Scientist: How does a nanobody grip a surface where acidic side chains, aromatic rings and exposed backbone lie close together, each needing a different partner? That is the problem posed by this bacterial BPTI/Kunitz inhibitor domain-containing protein.

The target sequence is MRYTLILFIIFLSSCDIFDDEGDQLGTCVFYELNTNYDPPLNEYDCWDDISQTACGGTWYLDQSCSEFCEEKQNEQYTLCNTY

The starting nanobody is QVQLVESGGGLVQAGGSLRLSCAASGRTDSIKAIGWFRQAPGKEREIVGAIVWKYGAAYYADSVRGRVTISRDYAQNTVYLQMNSLKPEDTAVYYCAAMDTRSRGKLSELESYDYWGQGTQVTVSS

The predicted pose of the binder on its target:
Amino acid sequence: MRYTLILFIIFLSSCDIFDDEGDQLGTCVFYELNTNYDPPLNEYDCWDDISQTACGGTWYLDQSCSEFCEEKQNEQYTLCNTY
Amino acid sequence: QVQLVESGGGLVQAGGSLRLSCAASGRTDSIKAIGWFRQAPGKEREIVGAIVWKYGAAYYADSVRGRVTISRDYAQNTVYLQMNSLKPEDTAVYYCAAMDTRSRGKLSELESYDYWGQGTQVTVSS
């Protein structure tokens, strides 16, 4: 199977496999220090189902916004919003 | 489910102070934020402020900034809205609302809140 054979190559880069098929949907994340809160918060805004080319922030293929924000719970003074 | 009960409303003279309480019960372990909203007669419901449950970090609408303080009591699952220097235009029904950690949107937006109390009336006489 094409993906089975590519799995041995994928240890190098997953992006090469999907360039011919168009962009996969992933997770797009934006960060800012939000001083409208007292004390200020590190704020992440996370959008599910965004193609890599449409993401103006940091893009993740294999992580949903809920998973991203769950990891951010370990960071102090951090607010994580999902869309 | 989360149940919210507001209390502490009443009649107060202009320039006075009032403290509202919002007691949360039920599935309170997943609350991301508690927001305070108000609705004056003939107006749309608007945010007063919100507190991030985990850190106690508070956001305030510009119309009340400097006159209100939001605080929390973890042990009692209760959030307070302290209002000072009250004006007749602060007359409204005040609501608390809860945002679940899994809810979408920003905590400054009314649409992000999943659970609402029944409201408590605040009347400021001139």
């Amino acid at each position: 199977m094409r993906y089975t054979l590519i799995l041995f190559i994928i240890f190098l880069s997953s992006c090469d496999i999907f360039d011919d098929e168009g962009d996969q949907l992933g997770t797009c994340v934006f960060y800012e220090l939000n001083t409208n809160y007292d004390p200020p918060l590190n704020e992440y805004d996370c959008w599910d189902d965004i193609s890599q080319t449409a993401c103006g922030g940091t893009w993740y293929l294999d992580q949903s916004c809920s998973e991203f924000c769950e990891e951010k719970q370990n960071e102090q003074y951090t607010l994580c919003n999902t869309y | 489910q989360v149940q919210l009960v507001e209390s502490g409303g009443g009649l107060v003279q202009a320039g006075g102070s009032l403290r509202l309480s919002c007691a949360a019960s039920g599935r309170t372990d997943s609350i991301k934020a508690i927001g305070w909203f108000r609705q004056a007669p003939g107006k749309e419901r608007e945010i007063v402020g919100a507190i991030v449950w985990k850190y106690g970090a508070a956001y305030y609408a510009d119309s009340v900034r400097g006159r209100v303080t939001i605080s929390r009591d973890y042990a009692q699952n209760t959030v307070y809205l302290q209002m000072n220097s009250l004006k007749p235009e602060d007359t409204a029904v005040y609501y608390c609302a809860a945002m679940d950690t899994r809810s979408r949107g920003k905590l400054s937006e009314l649409e992000s809140y999943d659970y609402w109390g029944q409201g408590t009336q605040v009347t400021v006489s001139s």

Colleague: All structures and shifts in binding here come from computation, not measurement. Residues are numbered sequentially along each chain, without an antibody numbering scheme.

Scientist: The first design is Gly56Phe in the binder's CDR2, where glycine only grazes target Asp38. What happens?

Colleague: Predicted affinity is much lower, and no reliable binding arrangement emerges. The loop may need glycine's flexibility or lack room for a ring.

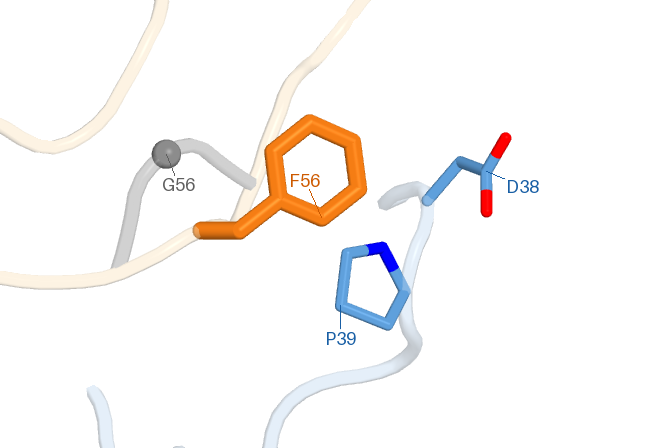
Gly56Phe is overlaid on the earlier pose near Asp38 and Pro39, with the old side chain gray, the new one orange and target residues blue. The close-ups each come from a single predicted structure, whose polar contacts are dashed; only those that persist from model to model count as bonds in the text.

Scientist: What about Val52Lys/Gly105Tyr? Val52 in CDR2 rests against target Tyr37 and Leu41, while Gly105 in CDR3 hydrogen-bonds to target Thr82, backbone to backbone.

Colleague: The pair gives much lower predicted affinity and an uncertain placement. A charge in a hydrophobic patch or bulk at a close backbone contact could be responsible.

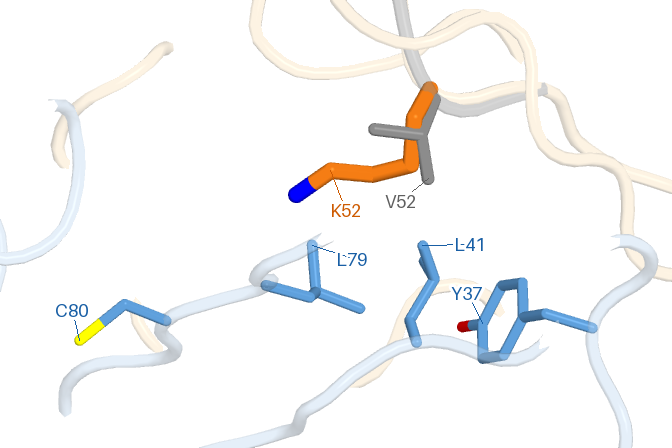
Val52Lys is overlaid on the earlier pose near target Tyr37, Leu41 and Leu79.

Scientist: And Val52Asn/Lys106Ala? Besides that valine, it replaces a CDR3 lysine that forms a salt bridge with target Asp45.

Colleague: Predicted affinity is lower, with no dependable pose. Asparagine is less hydrophobic and alanine cannot form the bridge, so either might contribute.

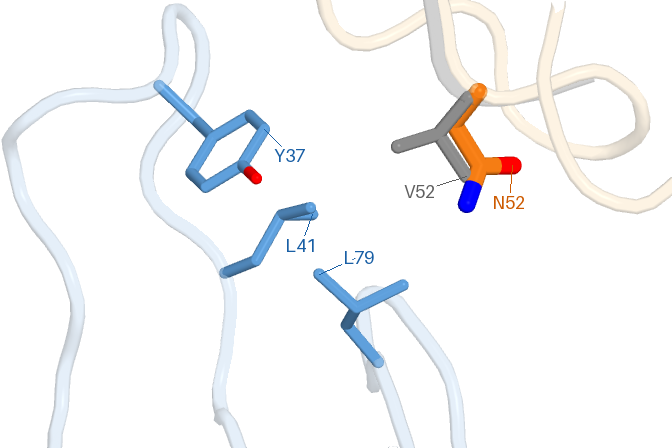
Val52Asn is overlaid on the earlier pose near target Tyr37, Leu41 and Leu79.

Scientist: Lys32Leu/Val52Ile enlarges the valine beside target Tyr37 and Leu41. It also replaces a CDR1 lysine that hydrogen-bonds to target Asn81 and the Cys80 backbone.

Colleague: Here predicted affinity is far lower, and the binding mode is unresolved. Leucine's side chain cannot make those bonds, and isoleucine may crowd its neighbors.

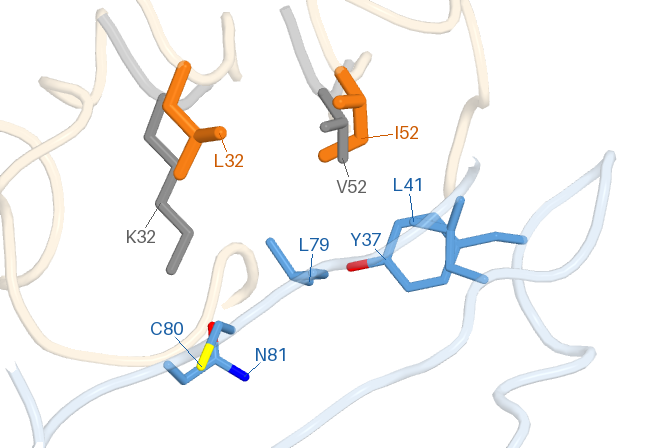
Lys32Leu/Val52Ile is shown with target Tyr37, Leu41, Cys80 and Asn81.

Scientist: How does Ala58Ile/Leu107Ile fare? Ala58 in CDR2 pairs its backbone with that of target Asp38, and Leu107 in CDR3 touches target Leu79.

Colleague: Predicted affinity is much higher, making this the running best. Both contacts persist, and binder Tyr55 gains a hydrogen bond to the target's Thr78 backbone. Beta-branched isoleucines favor extended backbones and may steady the loops, but neither mutation can take the credit alone.

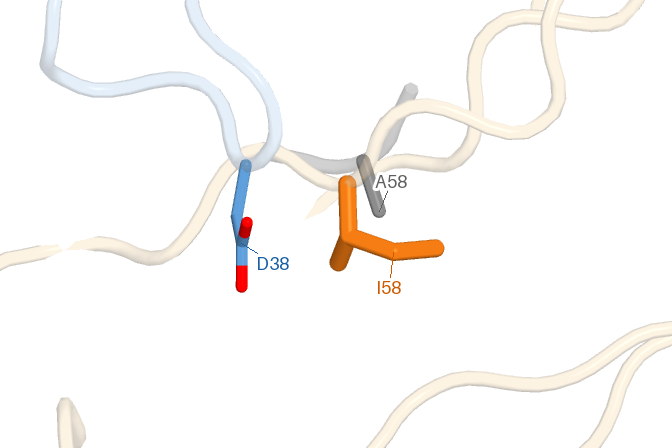
Ala58Ile is shown beside target Asp38.

Scientist: On that background, take Val52Tyr/Tyr59Val. Val52 now touches target Tyr37, and Tyr59 in CDR2 lies against target Asn36 and Tyr37.

Colleague: That exchange leaves predicted affinity much lower, without a trustworthy pose. A ring may not fit at 52, and valine may cover too little surface at 59.

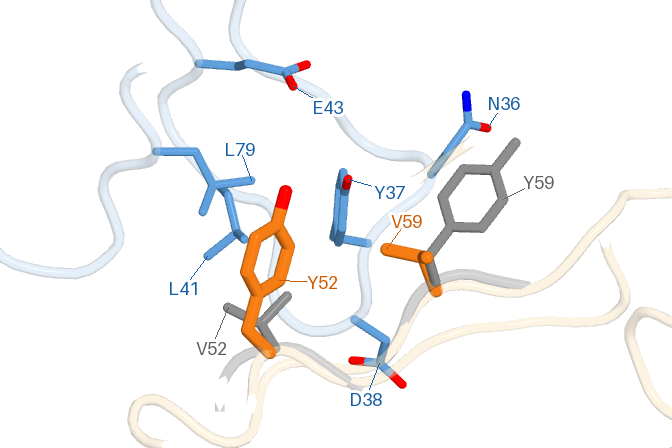
Val52Tyr/Tyr59Val is overlaid on the earlier pose near target Asn36, Tyr37 and Leu41.

Scientist: What of Ile107Arg/Leu110Ile in CDR3? Ile107 contacts target Leu79, while Leu110 has no lasting partner on the target.

Colleague: With higher predicted affinity, this becomes the running best. Arg107 keeps the Leu79 contact and hydrogen-bonds to target Asn81, while Ile110 still lacks a steady partner. Binder Lys32 loses its bonds, but binder Lys54 gains target Leu79 and the Thr78 backbone, and binder Tyr55 reaches target Leu41. Arginine's hydrocarbon stem and polar tip plausibly suit this mixed patch, though Ile110 could help indirectly.

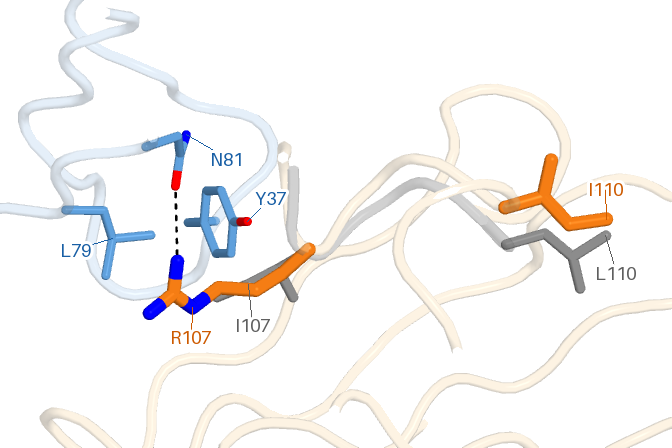
Ile107Arg/Leu110Ile is shown with target Tyr37, Leu79 and Asn81.

Scientist: Next is Tyr59Arg/Arg104Tyr. Tyr59 covers target Asn36 and Tyr37, and Arg104 in CDR3 leans on target Thr82 and Tyr83.

Colleague: Predicted affinity is much lower, and the nanobody binds differently in the model. Arg59 moves to target Trp47, Asp49 and Ile50, bonding to the Asp48 and Tyr83 backbones. Tyr104 meets target Glu43 and Leu79. These contacts apparently cannot make up for the original arrangement.

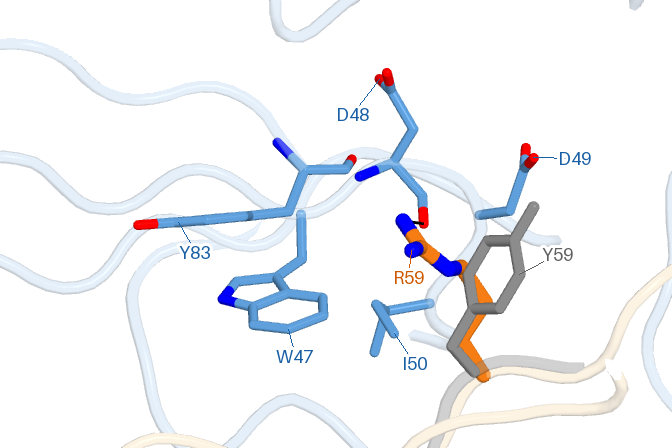
Tyr59Arg is shown near target Trp47, Asp48, Asp49 and Ile50, with the old binder overlaid on the new pose.

Scientist: Consider Lys106Pro/Arg107Leu. Lys106 touches target Glu43, bridges to Asp45 and has a backbone hydrogen bond with Tyr83. Arg107 engages target Leu79 and Asn81.

Colleague: The result is far lower predicted affinity. Pro106 sits against Asn81 and Tyr83, and Leu107 retains only Leu79. Binder Arg104 gains a salt bridge to target Glu70, but binder Lys54 and Tyr55 lose their bonds to target Thr78. Removing positive charge near the acids probably contributes.

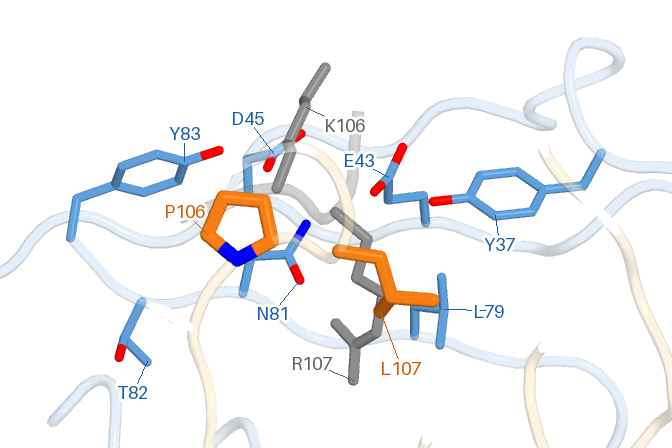
Lys106Pro/Arg107Leu is shown with target Glu43, Asp45, Leu79, Asn81 and Tyr83.

Scientist: And Tyr55Val alone? This CDR2 tyrosine lies against target Leu41, Gln76, Tyr77 and Thr78, and hydrogen-bonds to the backbones of Glu75, Tyr77 and Thr78.

Colleague: Predicted affinity is much lower, with no convincing placement. Valine has neither the broad ring nor the hydroxyl, and this site likely uses tyrosine's particular shape and polarity.

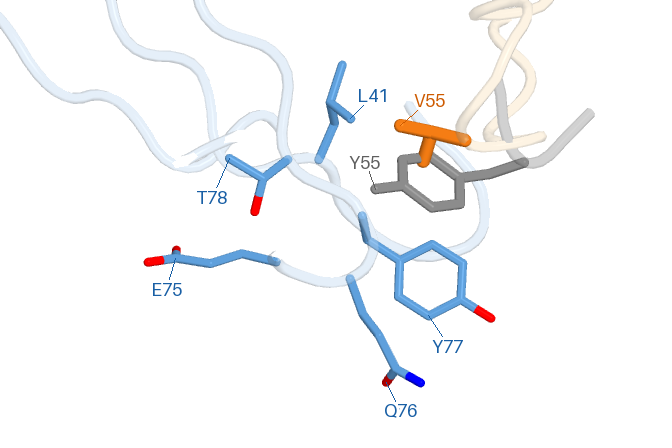
Tyr55Val is shown with target Leu41, Glu75, Gln76, Tyr77 and Thr78.

Scientist: What does Gly105Pro do, given glycine's backbone bond with target Thr82?

Colleague: It makes predicted affinity much lower and leaves the pose in doubt. Proline restricts the backbone and lacks an amide hydrogen, which could disrupt that pairing.

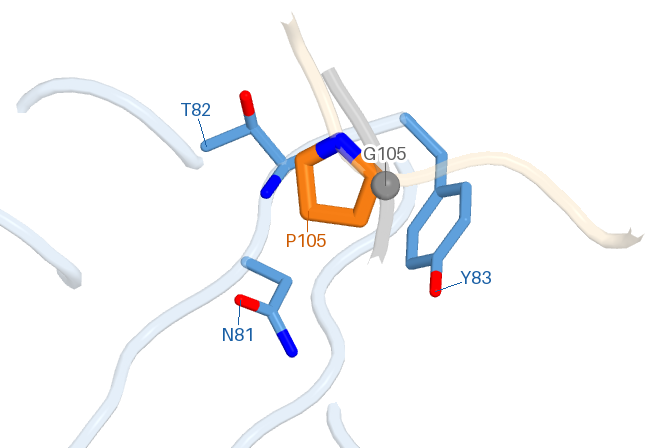
Gly105Pro is overlaid on the earlier pose near target Asn81, Thr82 and Tyr83.

Scientist: Lys54Arg/Gly105Ile changes the same glycine, plus the CDR2 lysine that touches target Leu79 and bonds to the Thr78 backbone.

Colleague: Predicted affinity is far lower for this pair, and no clear arrangement appears. Isoleucine may hinder the close approach to Thr82, though arginine's own effect is unknown.

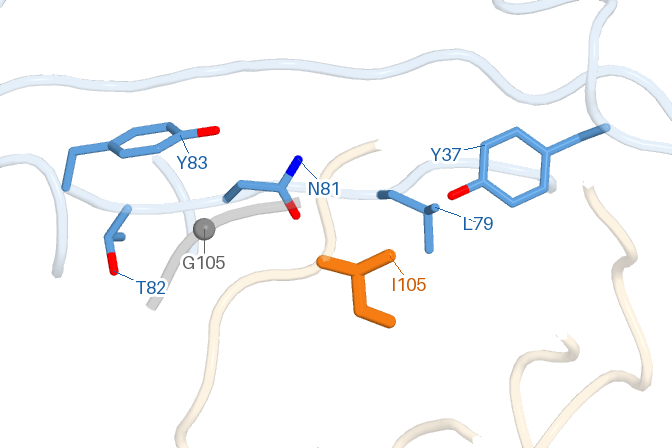
Gly105Ile is overlaid on the earlier pose near target Asn81, Thr82 and Tyr83.

Scientist: How about Tyr55Trp/Gly105Arg, replacing the tyrosine along target Glu75 to Thr78 and the glycine paired with target Thr82?

Colleague: Much lower predicted affinity comes with a shifted pose. Trp55 keeps the Thr78 backbone bond but not those to Glu75 and Tyr77. Arg105 still pairs with Thr82 and touches target Asn81 and Tyr83. Binder Lys32 regains its bonds, while binder Lys54 and Tyr60 lose contacts. Accommodating the larger side chains may pull the interface out of alignment.

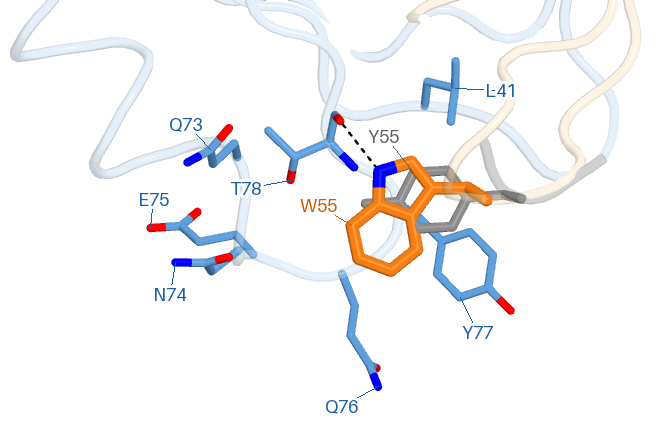
Tyr55Trp is shown with target Leu41, Glu75, Gln76, Tyr77 and Thr78.

Scientist: Then Lys106Asn, at the lysine that touches target Glu43 and bridges to Asp45?

Colleague: Predicted affinity is much lower. Asn106 hydrogen-bonds to Glu43, but the salt bridge disappears, and binder Tyr55 and Arg65 also lose contacts. A short, neutral amide seems a poor substitute for a long cation here.

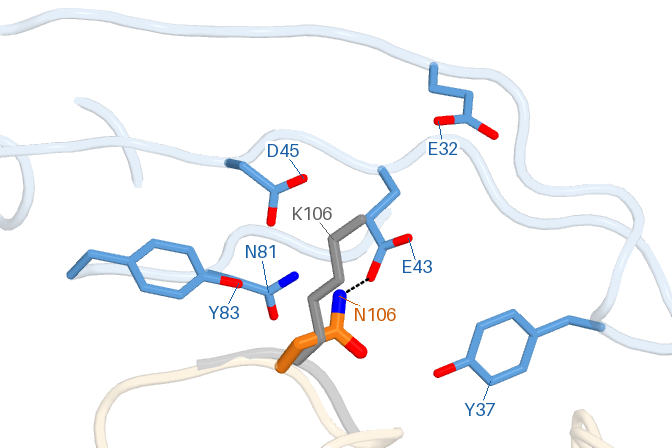
Lys106Asn is shown with target Glu32, Glu43 and Asp45.

Scientist: Ala57Val enlarges a CDR2 residue that rests on target Leu41. What follows?

Colleague: A much lower predicted affinity, with no well-defined pose. The space probably accommodates a methyl group more easily than a branched side chain.

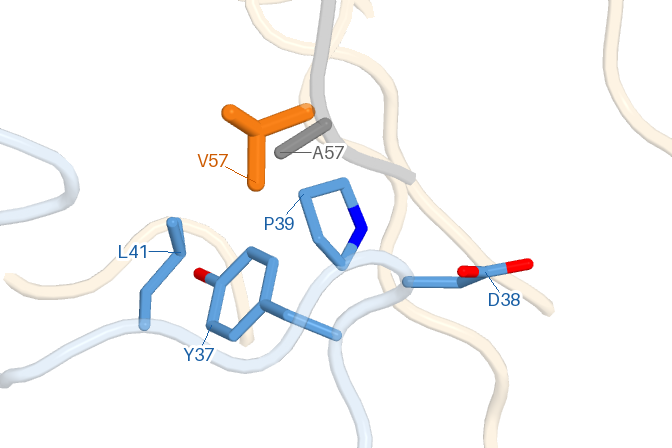
Ala57Val is overlaid on the earlier pose near target Tyr37, Pro39 and Leu41.

Scientist: What about Tyr59Glu/Arg107Val? The tyrosine contacts target Asn36 and Tyr37, and the arginine contacts target Leu79 and Asn81.

Colleague: Predicted affinity is lower. Glu59 keeps only Tyr37, and Val107 only Leu79. Binder Lys32 recovers its bonds and Val52 regains target Leu41, but binder Lys54 and Tyr60 lose contacts. Reduced coverage, the missing arginine bond or extra negative charge facing an acidic target could each matter.

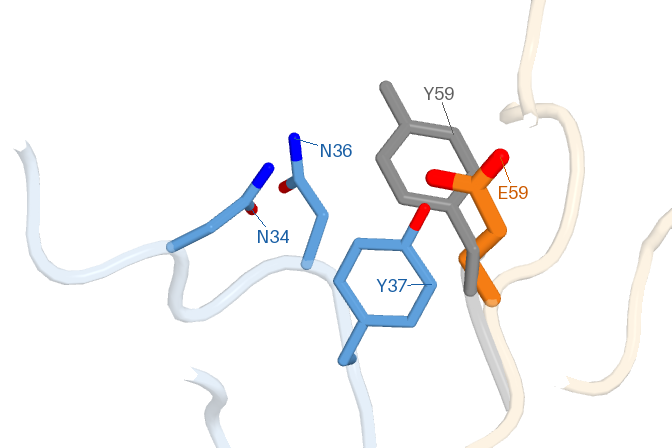
Tyr59Glu is shown with target Asn34, Asn36 and Tyr37.

Scientist: And Glu109Leu in CDR3, where glutamate only brushes target Tyr83?

Colleague: Predicted affinity is far lower, and the placement is unreliable. So faint a contact does not explain this. Glutamate might support the loop's shape.

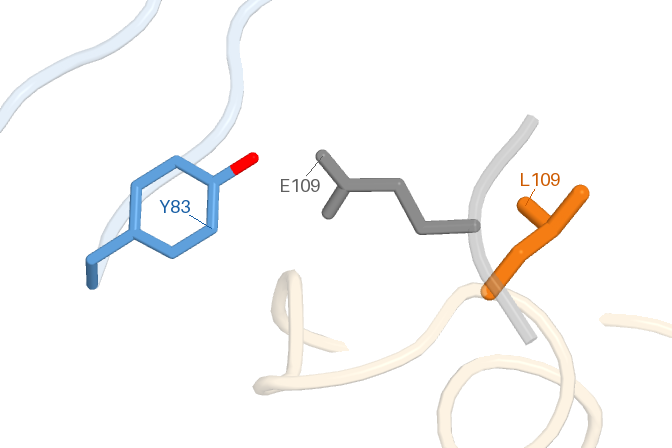
Glu109Leu is shown near target Tyr83.

Scientist: Gly105His/Glu109Phe puts rings at both the glycine paired with target Thr82 and the glutamate near target Tyr83.

Colleague: For this design, predicted affinity is much lower, with no settled pose. Both positions also fare poorly when changed alone, so either mutation could be responsible.

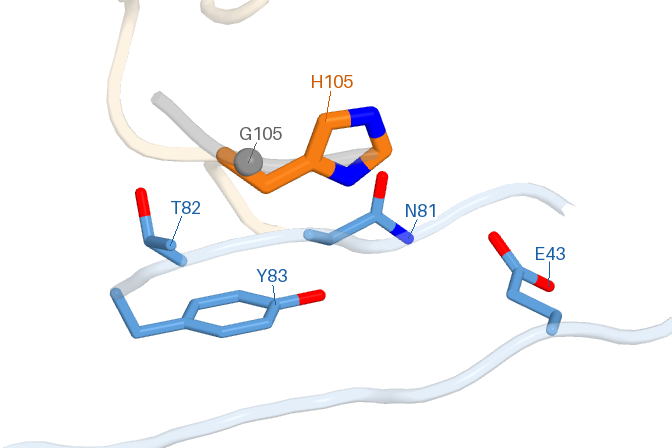
Gly105His is shown with target Glu43, Asn81, Thr82 and Tyr83.

Scientist: What happens with Lys106Arg, replacing the lysine that meets target Glu43, Asp45 and Tyr83?

Colleague: Predicted affinity is higher, so this becomes the running best. Arg106 forms salt bridges with target Glu32, Glu43 and Asp45, although the Tyr83 bond goes, as does binder Arg65's bond to the target's Asn36 backbone. The broad guanidinium group likely spans this acidic cluster better than lysine's amine.

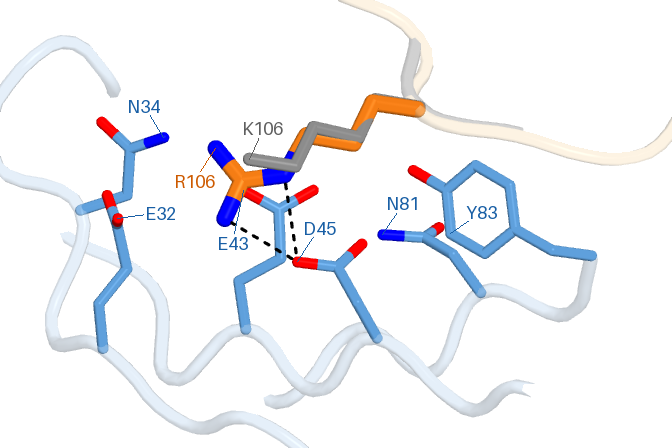
Lys106Arg is shown with target Glu32, Glu43 and Asp45.

Scientist: Which design is best overall?

Colleague: That one, carrying Ala58Ile/Lys106Arg/Leu107Arg/Leu110Ile. Its predicted affinity is much higher than the starting nanobody's, and its interface is modelled with confidence.

Its sequence is QVQLVESGGGLVQAGGSLRLSCAASGRTDSIKAIGWFRQAPGKEREIVGAIVWKYGAIYYADSVRGRVTISRDYAQNTVYLQMNSLKPEDTAVYYCAAMDTRSRGRRSEIESYDYWGQGTQVTVSS

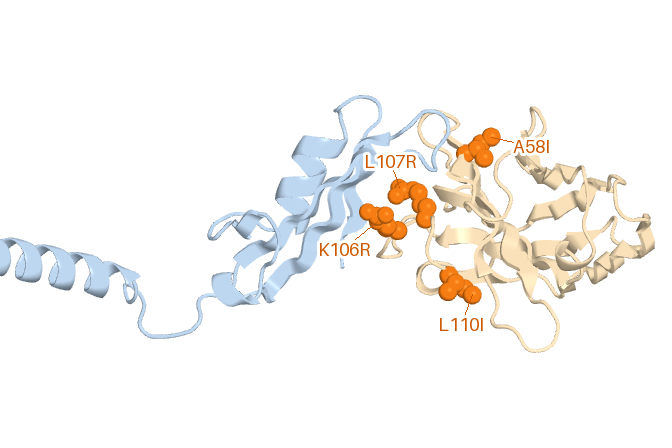
The final complex shows the target in pale blue and the binder in pale orange, with side chains that differ from the start as orange spheres.

Scientist: So what does this target want from a binder?

Colleague: The predictions favor a long cation at binder position 106, preferably arginine, facing target Glu32, Glu43 and Asp45. They also favor tyrosine at 55, along target Glu75 to Thr78, and small residues at 56 and 57. Glycine suits 105, where the backbone pairs with target Thr82, and Glu109 is worth keeping despite its faint contact.

Evidence from combined mutations is less certain. It favors isoleucine at 58, backbone-paired with target Asp38, and arginine at 107, spanning target Leu79 and Asn81. It also supports keeping binder Val52 and Tyr59 against target Tyr37, Lys54 by Thr78, and Arg104 by Tyr83. Above all, the predictions argue against crowding the close-fitting positions, shrinking Tyr55, or removing the positive charge that faces the acidic cluster.